# Substitutions in a minibinder against a Helicobacter protein

The binder covers a patch where the target's N-terminal tail and first helix meet several leucine-rich strands, a largely hydrophobic surface with polar and charged edges. The target is a Helicobacter pyridoxamine 5'-phosphate oxidase N-terminal domain-containing protein.

Target sequence: MGKFTLTQIDKILALGVFYLATKGTCGNPRVRPISSYIVHNGKLYFGTSKNKNLYKHIEQHSGVEICISTPDILSLRIRGDAHIVNHLDAKEALMAKYKRIAQSFDNNPAHPNFVIFYLENISAQLQDFSGNILLYREN

Starting binder, 75 residues: MKKPTKKEEKEIEKLFKEMREEEEKVKKEKGEPSPETKEFFKDLREQVEELLKEDGNVEKAKKVYIFLFRAFLKS

Predicted starting complex, target first:
Amino acid sequence: MGKFTLTQIDKILALGVFYLATKGTCGNPRVRPISSYIVHNGKLYFGTSKNKNLYKHIEQHSGVEICISTPDILSLRIRGDAHIVNHLDAKEALMAKYKRIAQSFDNNPAHPNFVIFYLENISAQLQDFSGNILLYREN
Amino acid sequence: MKKPTKKEEKEIEKLFKEMREEEEKVKKEKGEPSPETKEFFKDLREQVEELLKEDGNVEKAKKVYIFLFRAFLKS
């Protein structure tokens, strides 16, 4: 069985920078580093801006994948469907967790350019460098 | 269900002993664990048990335990 919990995913993502992949508008994969997230009310949220390509990509195609490598030479990969929402409490929580995000949006969780999304249908795998799957989660 | 060998039983016992010792060390250093911390330890123990039940692979179970416990300590 070897299942992940969302709490465990939270602890792994907190280790550092992770990378979020999208389908670009041209249809090619695009990826960028992300270091901000919050687990709130049982959902995994991320923030972005309407001015960023990430927003445009997930608006057109919701499928995303996240990867983080760890110092212990393990990798976590998370796949899901990005669902853009206007959950003000989650926006407030993300801004409370990250001062840089709060400053980017003038300390205003209702800022018109502030976008938040969470992942639906999450699946995840923790693998070692030999490719063995140590833990997994299905949506 | 796979029946563990004597050697595997010893390794499993050693692993759970190490898990208890790490949890006790956290308790001594930081006091009574919060409900969130208790749930984390409970979930991790259950995960280790499920991995061992599935294939008896102590090495895999130990990797999972060590990694997740260390991730917790860094948080």

The binder reaches this patch with helices 2 and 3. Each variant is made from, and compared with, the incumbent, meaning the best design so far. All structures and outcomes here are computed predictions and may not reflect real binding.

## Variant 1

Carrying Glu54Arg + Lys60Asn + Phe67Leu, the binder is predicted to attach more firmly. On helix 2, position 54 moves its hydrogen bond from the backbone of target Met1 to that of Ile133. On helix 3, Asn60 hydrogen-bonds to target Asp128, which loses its salt bridge to binder Lys63. Leu67 keeps target Ile12, Thr70, Leu74 and Leu126 but releases Leu15 and Asp72. All three substitutions carry forward, though this variant cannot separate their effects.

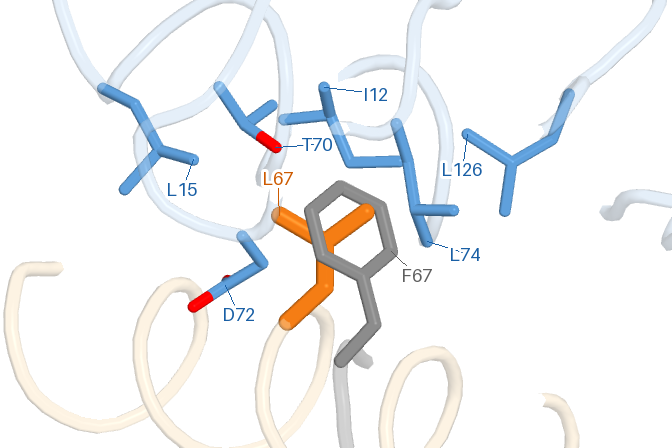
Phe67Leu, old side chain gray and new orange, with target residues including Ile12, Leu74 and Leu126 in blue. The close-ups each come from a single predicted structure, whose polar contacts are dashed; the text counts only contacts that most of the models share.

## Variant 2

In the Arg70Ala + Ala71Gln + Lys74Ile variant, predicted recognition is far poorer, and the binder cannot be placed reliably. Alanine cannot keep Arg70's salt bridge to target Asp72, and glutamine may crowd target Lys11 and Leu15, where Ala71 fits. Lys74's hydrogen bond to the target's Leu15 backbone is also at stake, so the cause stays open.

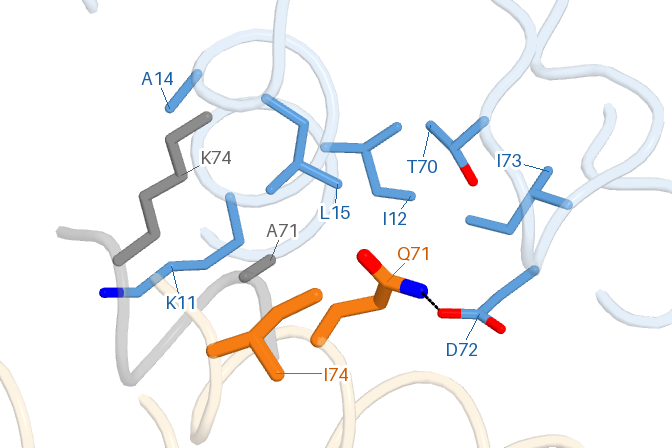
Ala71Gln + Lys74Ile, with target Lys11, Leu15 and Asp72.

## Variant 3

The modelled outcome of Gln47Asn for engagement is an improvement, giving a new incumbent. Both amides on helix 2 hydrogen-bond to target Gln8 and the Lys3 backbone while resting against Leu135. The partners are unchanged, so perhaps the shorter side chain makes the same bonds while giving up less flexibility.

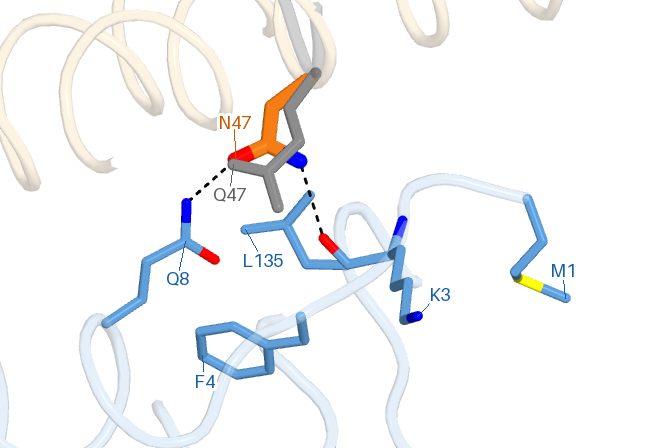
Gln47Asn, with target Lys3, Gln8 and Leu135.

## Variant 4

With Ser75Glu, the binder is expected to hold less firmly. Its terminal serine hydrogen-bonds to target Lys11, whereas glutamate only grazes that lysine despite their opposite charges. A new bond from binder Glu50 to the target's Met1 backbone apparently does not compensate.

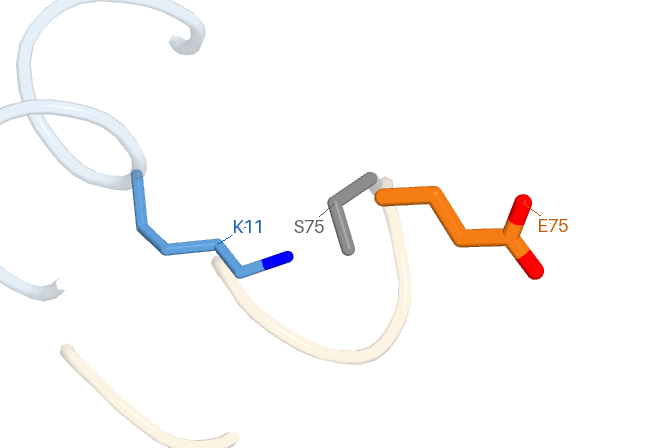
Ser75Glu, with target Lys11.

## Variant 5

In the Ile66Val variant, predicted recognition is about the same. Either side chain on helix 3 only brushes target Asp72, so removing one carbon probably matters little. The incumbent keeps Ile66.

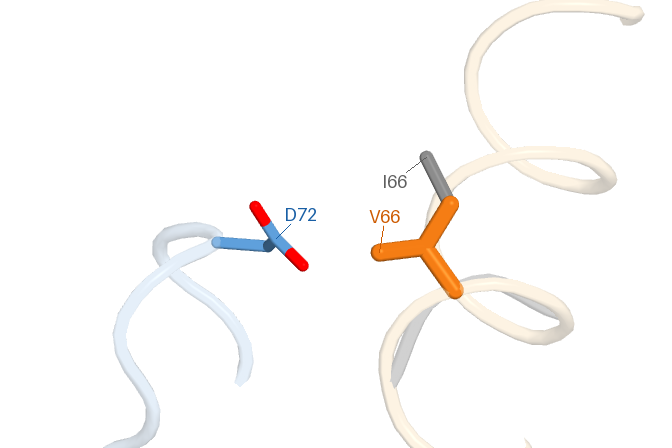
Ile66Val, with target Asp72.

## Variant 6

The computed outcome of Leu51Phe is a large loss of engagement. This helix 2 position still contacts target Leu134, but target Asp128 trades its hydrogen bond with binder Asn60 for a salt bridge with Lys63. The bulkier ring may shift how the helices sit on the strands.

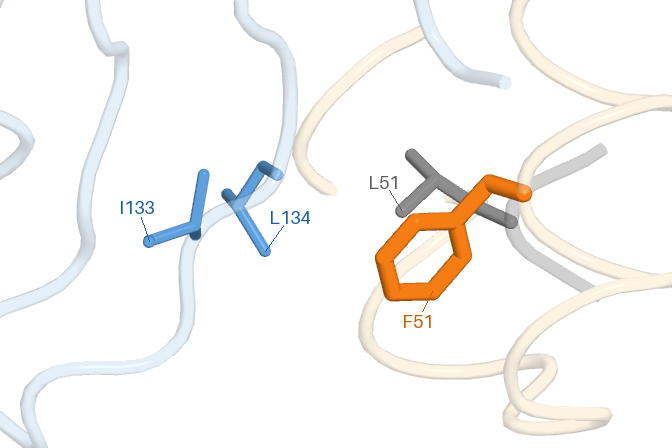
Leu51Phe, with target Ile133 and Leu134.

## Variant 7

Carrying Asn47Thr, the binder is predicted to attach less firmly. Threonine retains target Gln8 and Leu135 but misses the Lys3 backbone, plausibly because its hydroxyl has less reach than an amide. Other contacts rearrange too, with binder Leu51 leaving target Leu134.

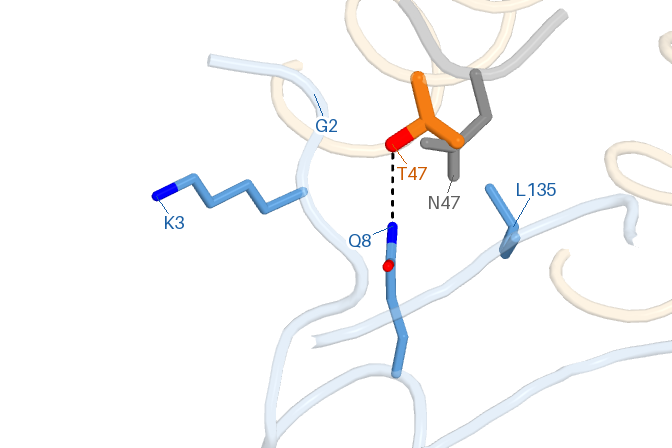
Asn47Thr, with target Lys3, Gln8 and Leu135.

## Variant 8

In the Phe40Trp + Leu67Met + Phe72Tyr variant, modelled recognition is far poorer. Trp40 on helix 2 adds target Thr7 and Gln8 to the Lys11 contact, Met67 keeps leucine's partners, and Tyr72 on helix 3 loses steady contact with Lys11. Tryptophan's bulk, methionine's flexibility or the lost packing could each contribute.

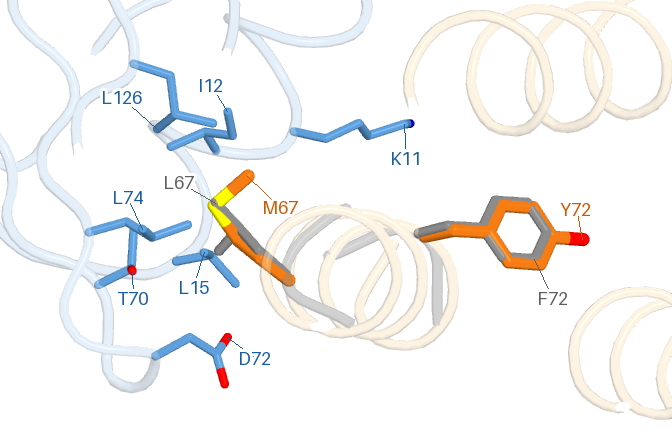
Leu67Met + Phe72Tyr, with target Lys11, Ile12, Leu74 and Leu126.

## Variant 9

The predicted outcome of Phe40Leu is a large loss of engagement. Leucine contacts target Thr7 instead of Lys11. This suggests that a flat ring lying against the lysine's hydrocarbon stem provides something a smaller, branched side chain cannot.

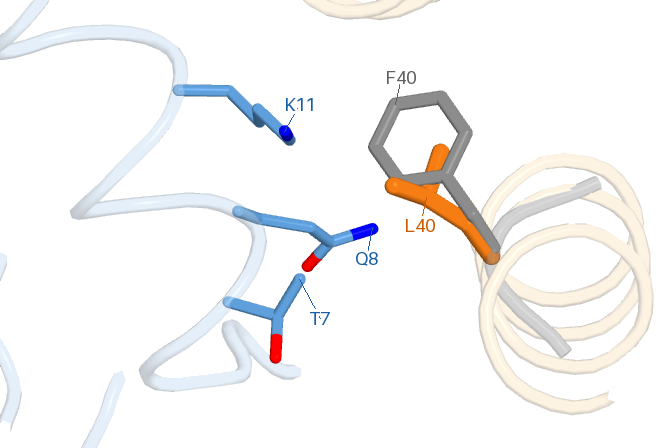
Phe40Leu, with target Thr7, Gln8 and Lys11.

## Variant 10

With Asp43Ser + Asn47Glu + Leu67Ser, the binder is expected to hold far less firmly, and no dependable bound arrangement emerges. Asp43 only skims target Thr5 and Gln8, so the other two changes are likelier causes. Glutamate lacks asparagine's hydrogen-bond donor, and serine is small and polar for Leu67's hydrophobic site.

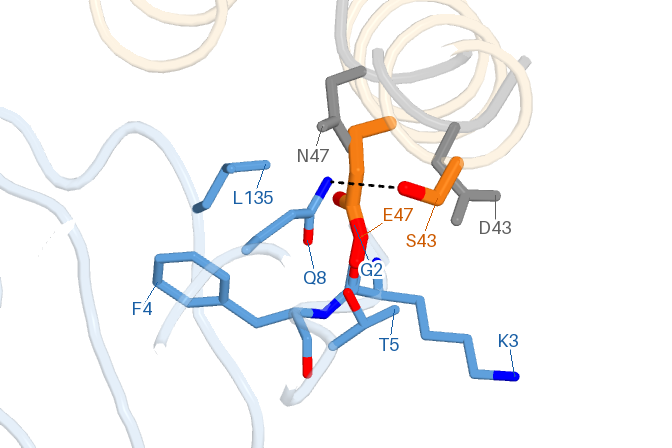
Asp43Ser + Asn47Glu, with target Lys3, Thr5 and Gln8.

## Variant 11

In the Arg54Glu variant, predicted recognition is poorer. The reversion returns the hydrogen bond from the backbone of target Ile133 to that of Met1. This isolates a benefit from arginine, perhaps because the very end of the target chain is a less steady anchor.

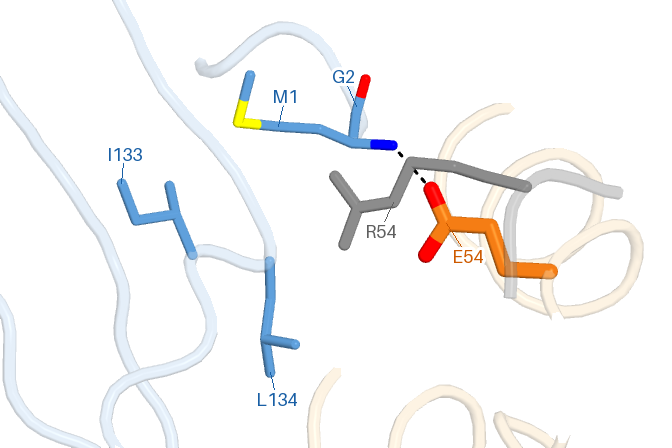
Arg54Glu, with target Met1 and Ile133.

## Variant 12

The computed outcome of Phe40Tyr for engagement is an improvement, and Tyr40 joins the incumbent. Tyrosine preserves the aromatic contact with target Lys11 and adds Thr7 and Gln8, so broader coverage of that helix probably helps. Tryptophan reaches the same residues in variant 8, where its size or the accompanying substitutions may outweigh the gain.

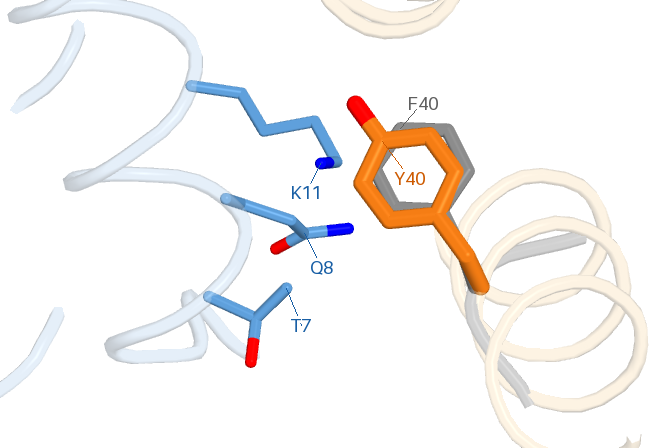
Phe40Tyr, with target Thr7, Gln8 and Lys11.

## Variant 13

Carrying Asn47His, the binder is predicted to attach far less firmly. Histidine bonds to target Gln8 and lies against Gly2 and Leu135 but, like threonine, loses the Lys3 backbone bond. Its ring probably cannot reproduce the amide's geometry.

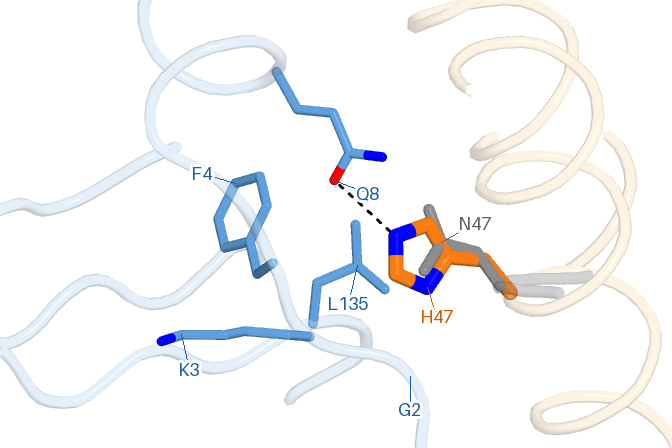
Asn47His, with target Gly2, Lys3, Gln8 and Leu135.

## Variant 14

In the Leu67Phe variant, modelled recognition is far poorer. The ring keeps leucine's partners and adds target Leu15, but binder Asn60 loses target Asp128, and binder Lys63 turns from target Leu74 to Asp128. Phenylalanine may be too large to let helix 3 settle as before.

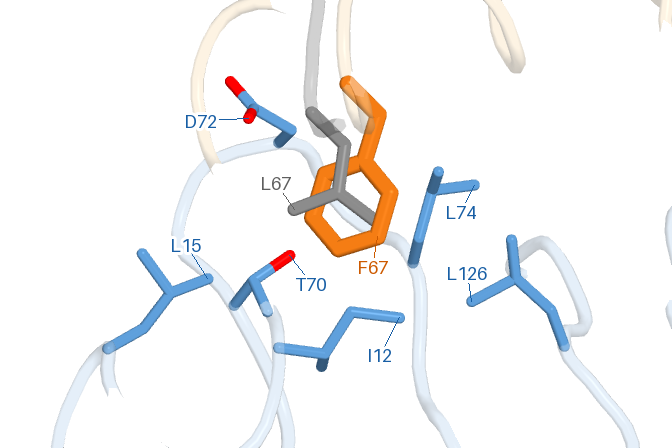
Leu67Phe, with target Ile12, Leu15, Leu74 and Leu126.

## Variant 15

The predicted outcome of Asn47Ile is a large loss of engagement, with the binder's placement left uncertain. An isoleucine side chain cannot hydrogen-bond to target Lys3 or Gln8, which is the likely problem.

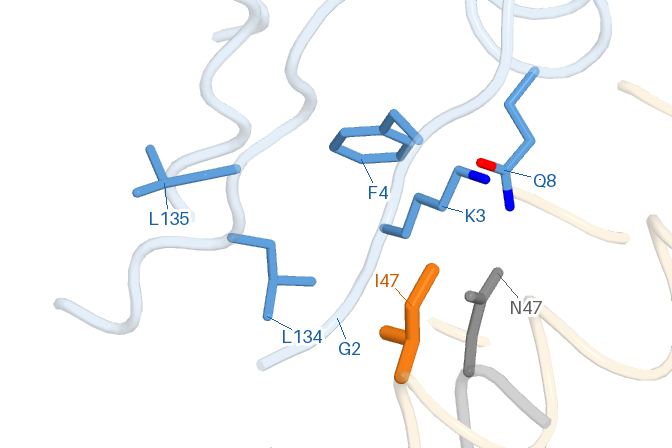
Asn47Ile, with target Lys3, Gln8 and Leu135.

## Variant 16

With Arg54Lys + Asn60Ala + Ile66Val, the binder is expected to hold less firmly. Lys54 loses the bond to target Ile133 despite keeping the positive charge, and Ala60 retains target Leu134 but cannot bond to Asp128. Val66 stays peripheral and is neutral alone in variant 5, which points toward one or both lost bonds.

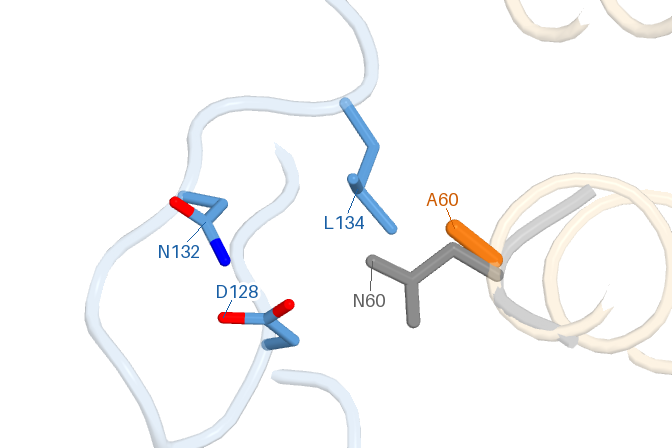
Asn60Ala, with target Asp128, Asn132 and Leu134.

## Variant 17

In the Lys74Trp variant, predicted recognition is poorer. Near the end of helix 3, the incumbent's lysine scarcely reaches target Leu15, while tryptophan lies against Ala14 and Leu15 and bonds to the Ala14 backbone. These added contacts do not explain the loss.

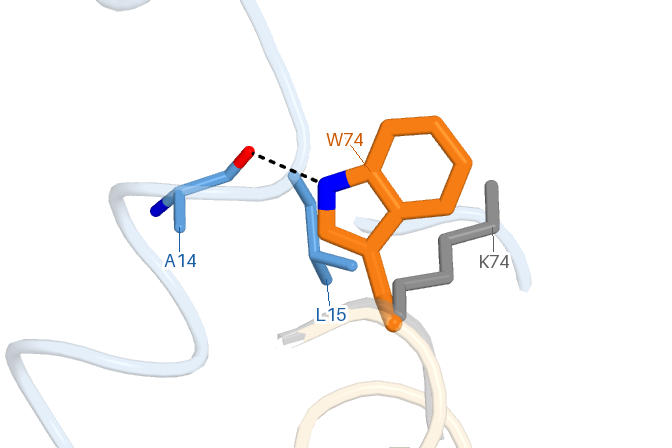
Lys74Trp, with target Ala14 and Leu15.

## Variant 18

The computed outcome of Glu50Asp + Asn60Ala + Ile66Leu is essentially no change in engagement, so the incumbent stays. Position 50 remains at the fringe of the target's N-terminus, and position 66 at the fringe of target Asp72. Ala60 gives up target Asp128 and most contact with Leu134. Asn60 therefore looks dispensable here, making Arg54Lys the likelier liability in variant 16.

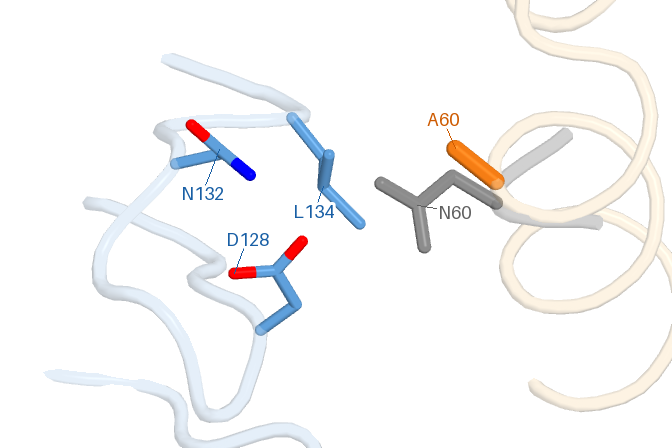
Asn60Ala, with target Asp128, Asn132 and Leu134.

## The final design

The best design is variant 12, predicted to bind far better than the start. It carries Phe40Tyr + Gln47Asn + Glu54Arg + Lys60Asn + Phe67Leu.

Final sequence: MKKPTKKEEKEIEKLFKEMREEEEKVKKEKGEPSPETKEYFKDLRENVEELLKRDGNVENAKKVYILLFRAFLKS

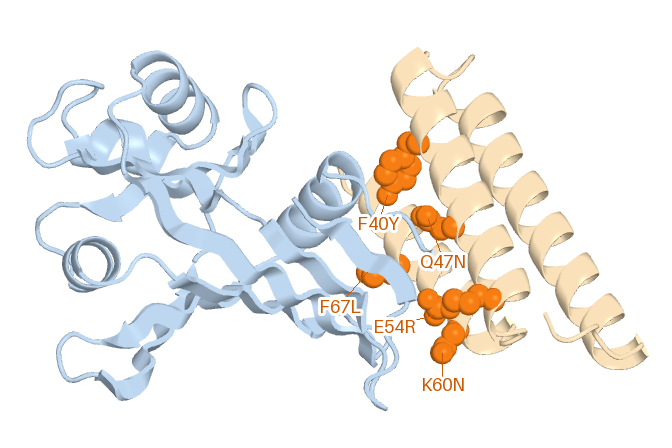
The final complex, target pale blue and binder pale orange, with side chains that differ from the start as orange spheres.

## What this target wants

The predictions favor moderately sized aliphatic side chains over the hydrophobic patch. Binder Leu67 sits against target Ile12, Thr70, Leu74 and Leu126, and binder Leu51 against target Leu134. Phenylalanine is strongly disfavored at both positions. Binder Val64, Leu68 and Ala71 complete this surface, though none is tested alone.

Along helix 2, the predictions favor tyrosine at 40 to cover target Thr7, Gln8 and Lys11, a short amide at 47 to bridge target Lys3 and Gln8, and arginine at 54 to reach the target's Ile133 backbone. At the binder's C-terminal end, serine at 75 is preferred to glutamate beside target Lys11. The contacts of binder Phe72 with that lysine and binder Arg70 with target Asp72 look worth keeping, although the evidence comes from combined substitutions.

Positions 50, 60 and 66 appear more tolerant. The modelled results argue against losing the amide at 47 or the ring at 40, and against adding bulk at 67 or 74 merely to touch more of the target.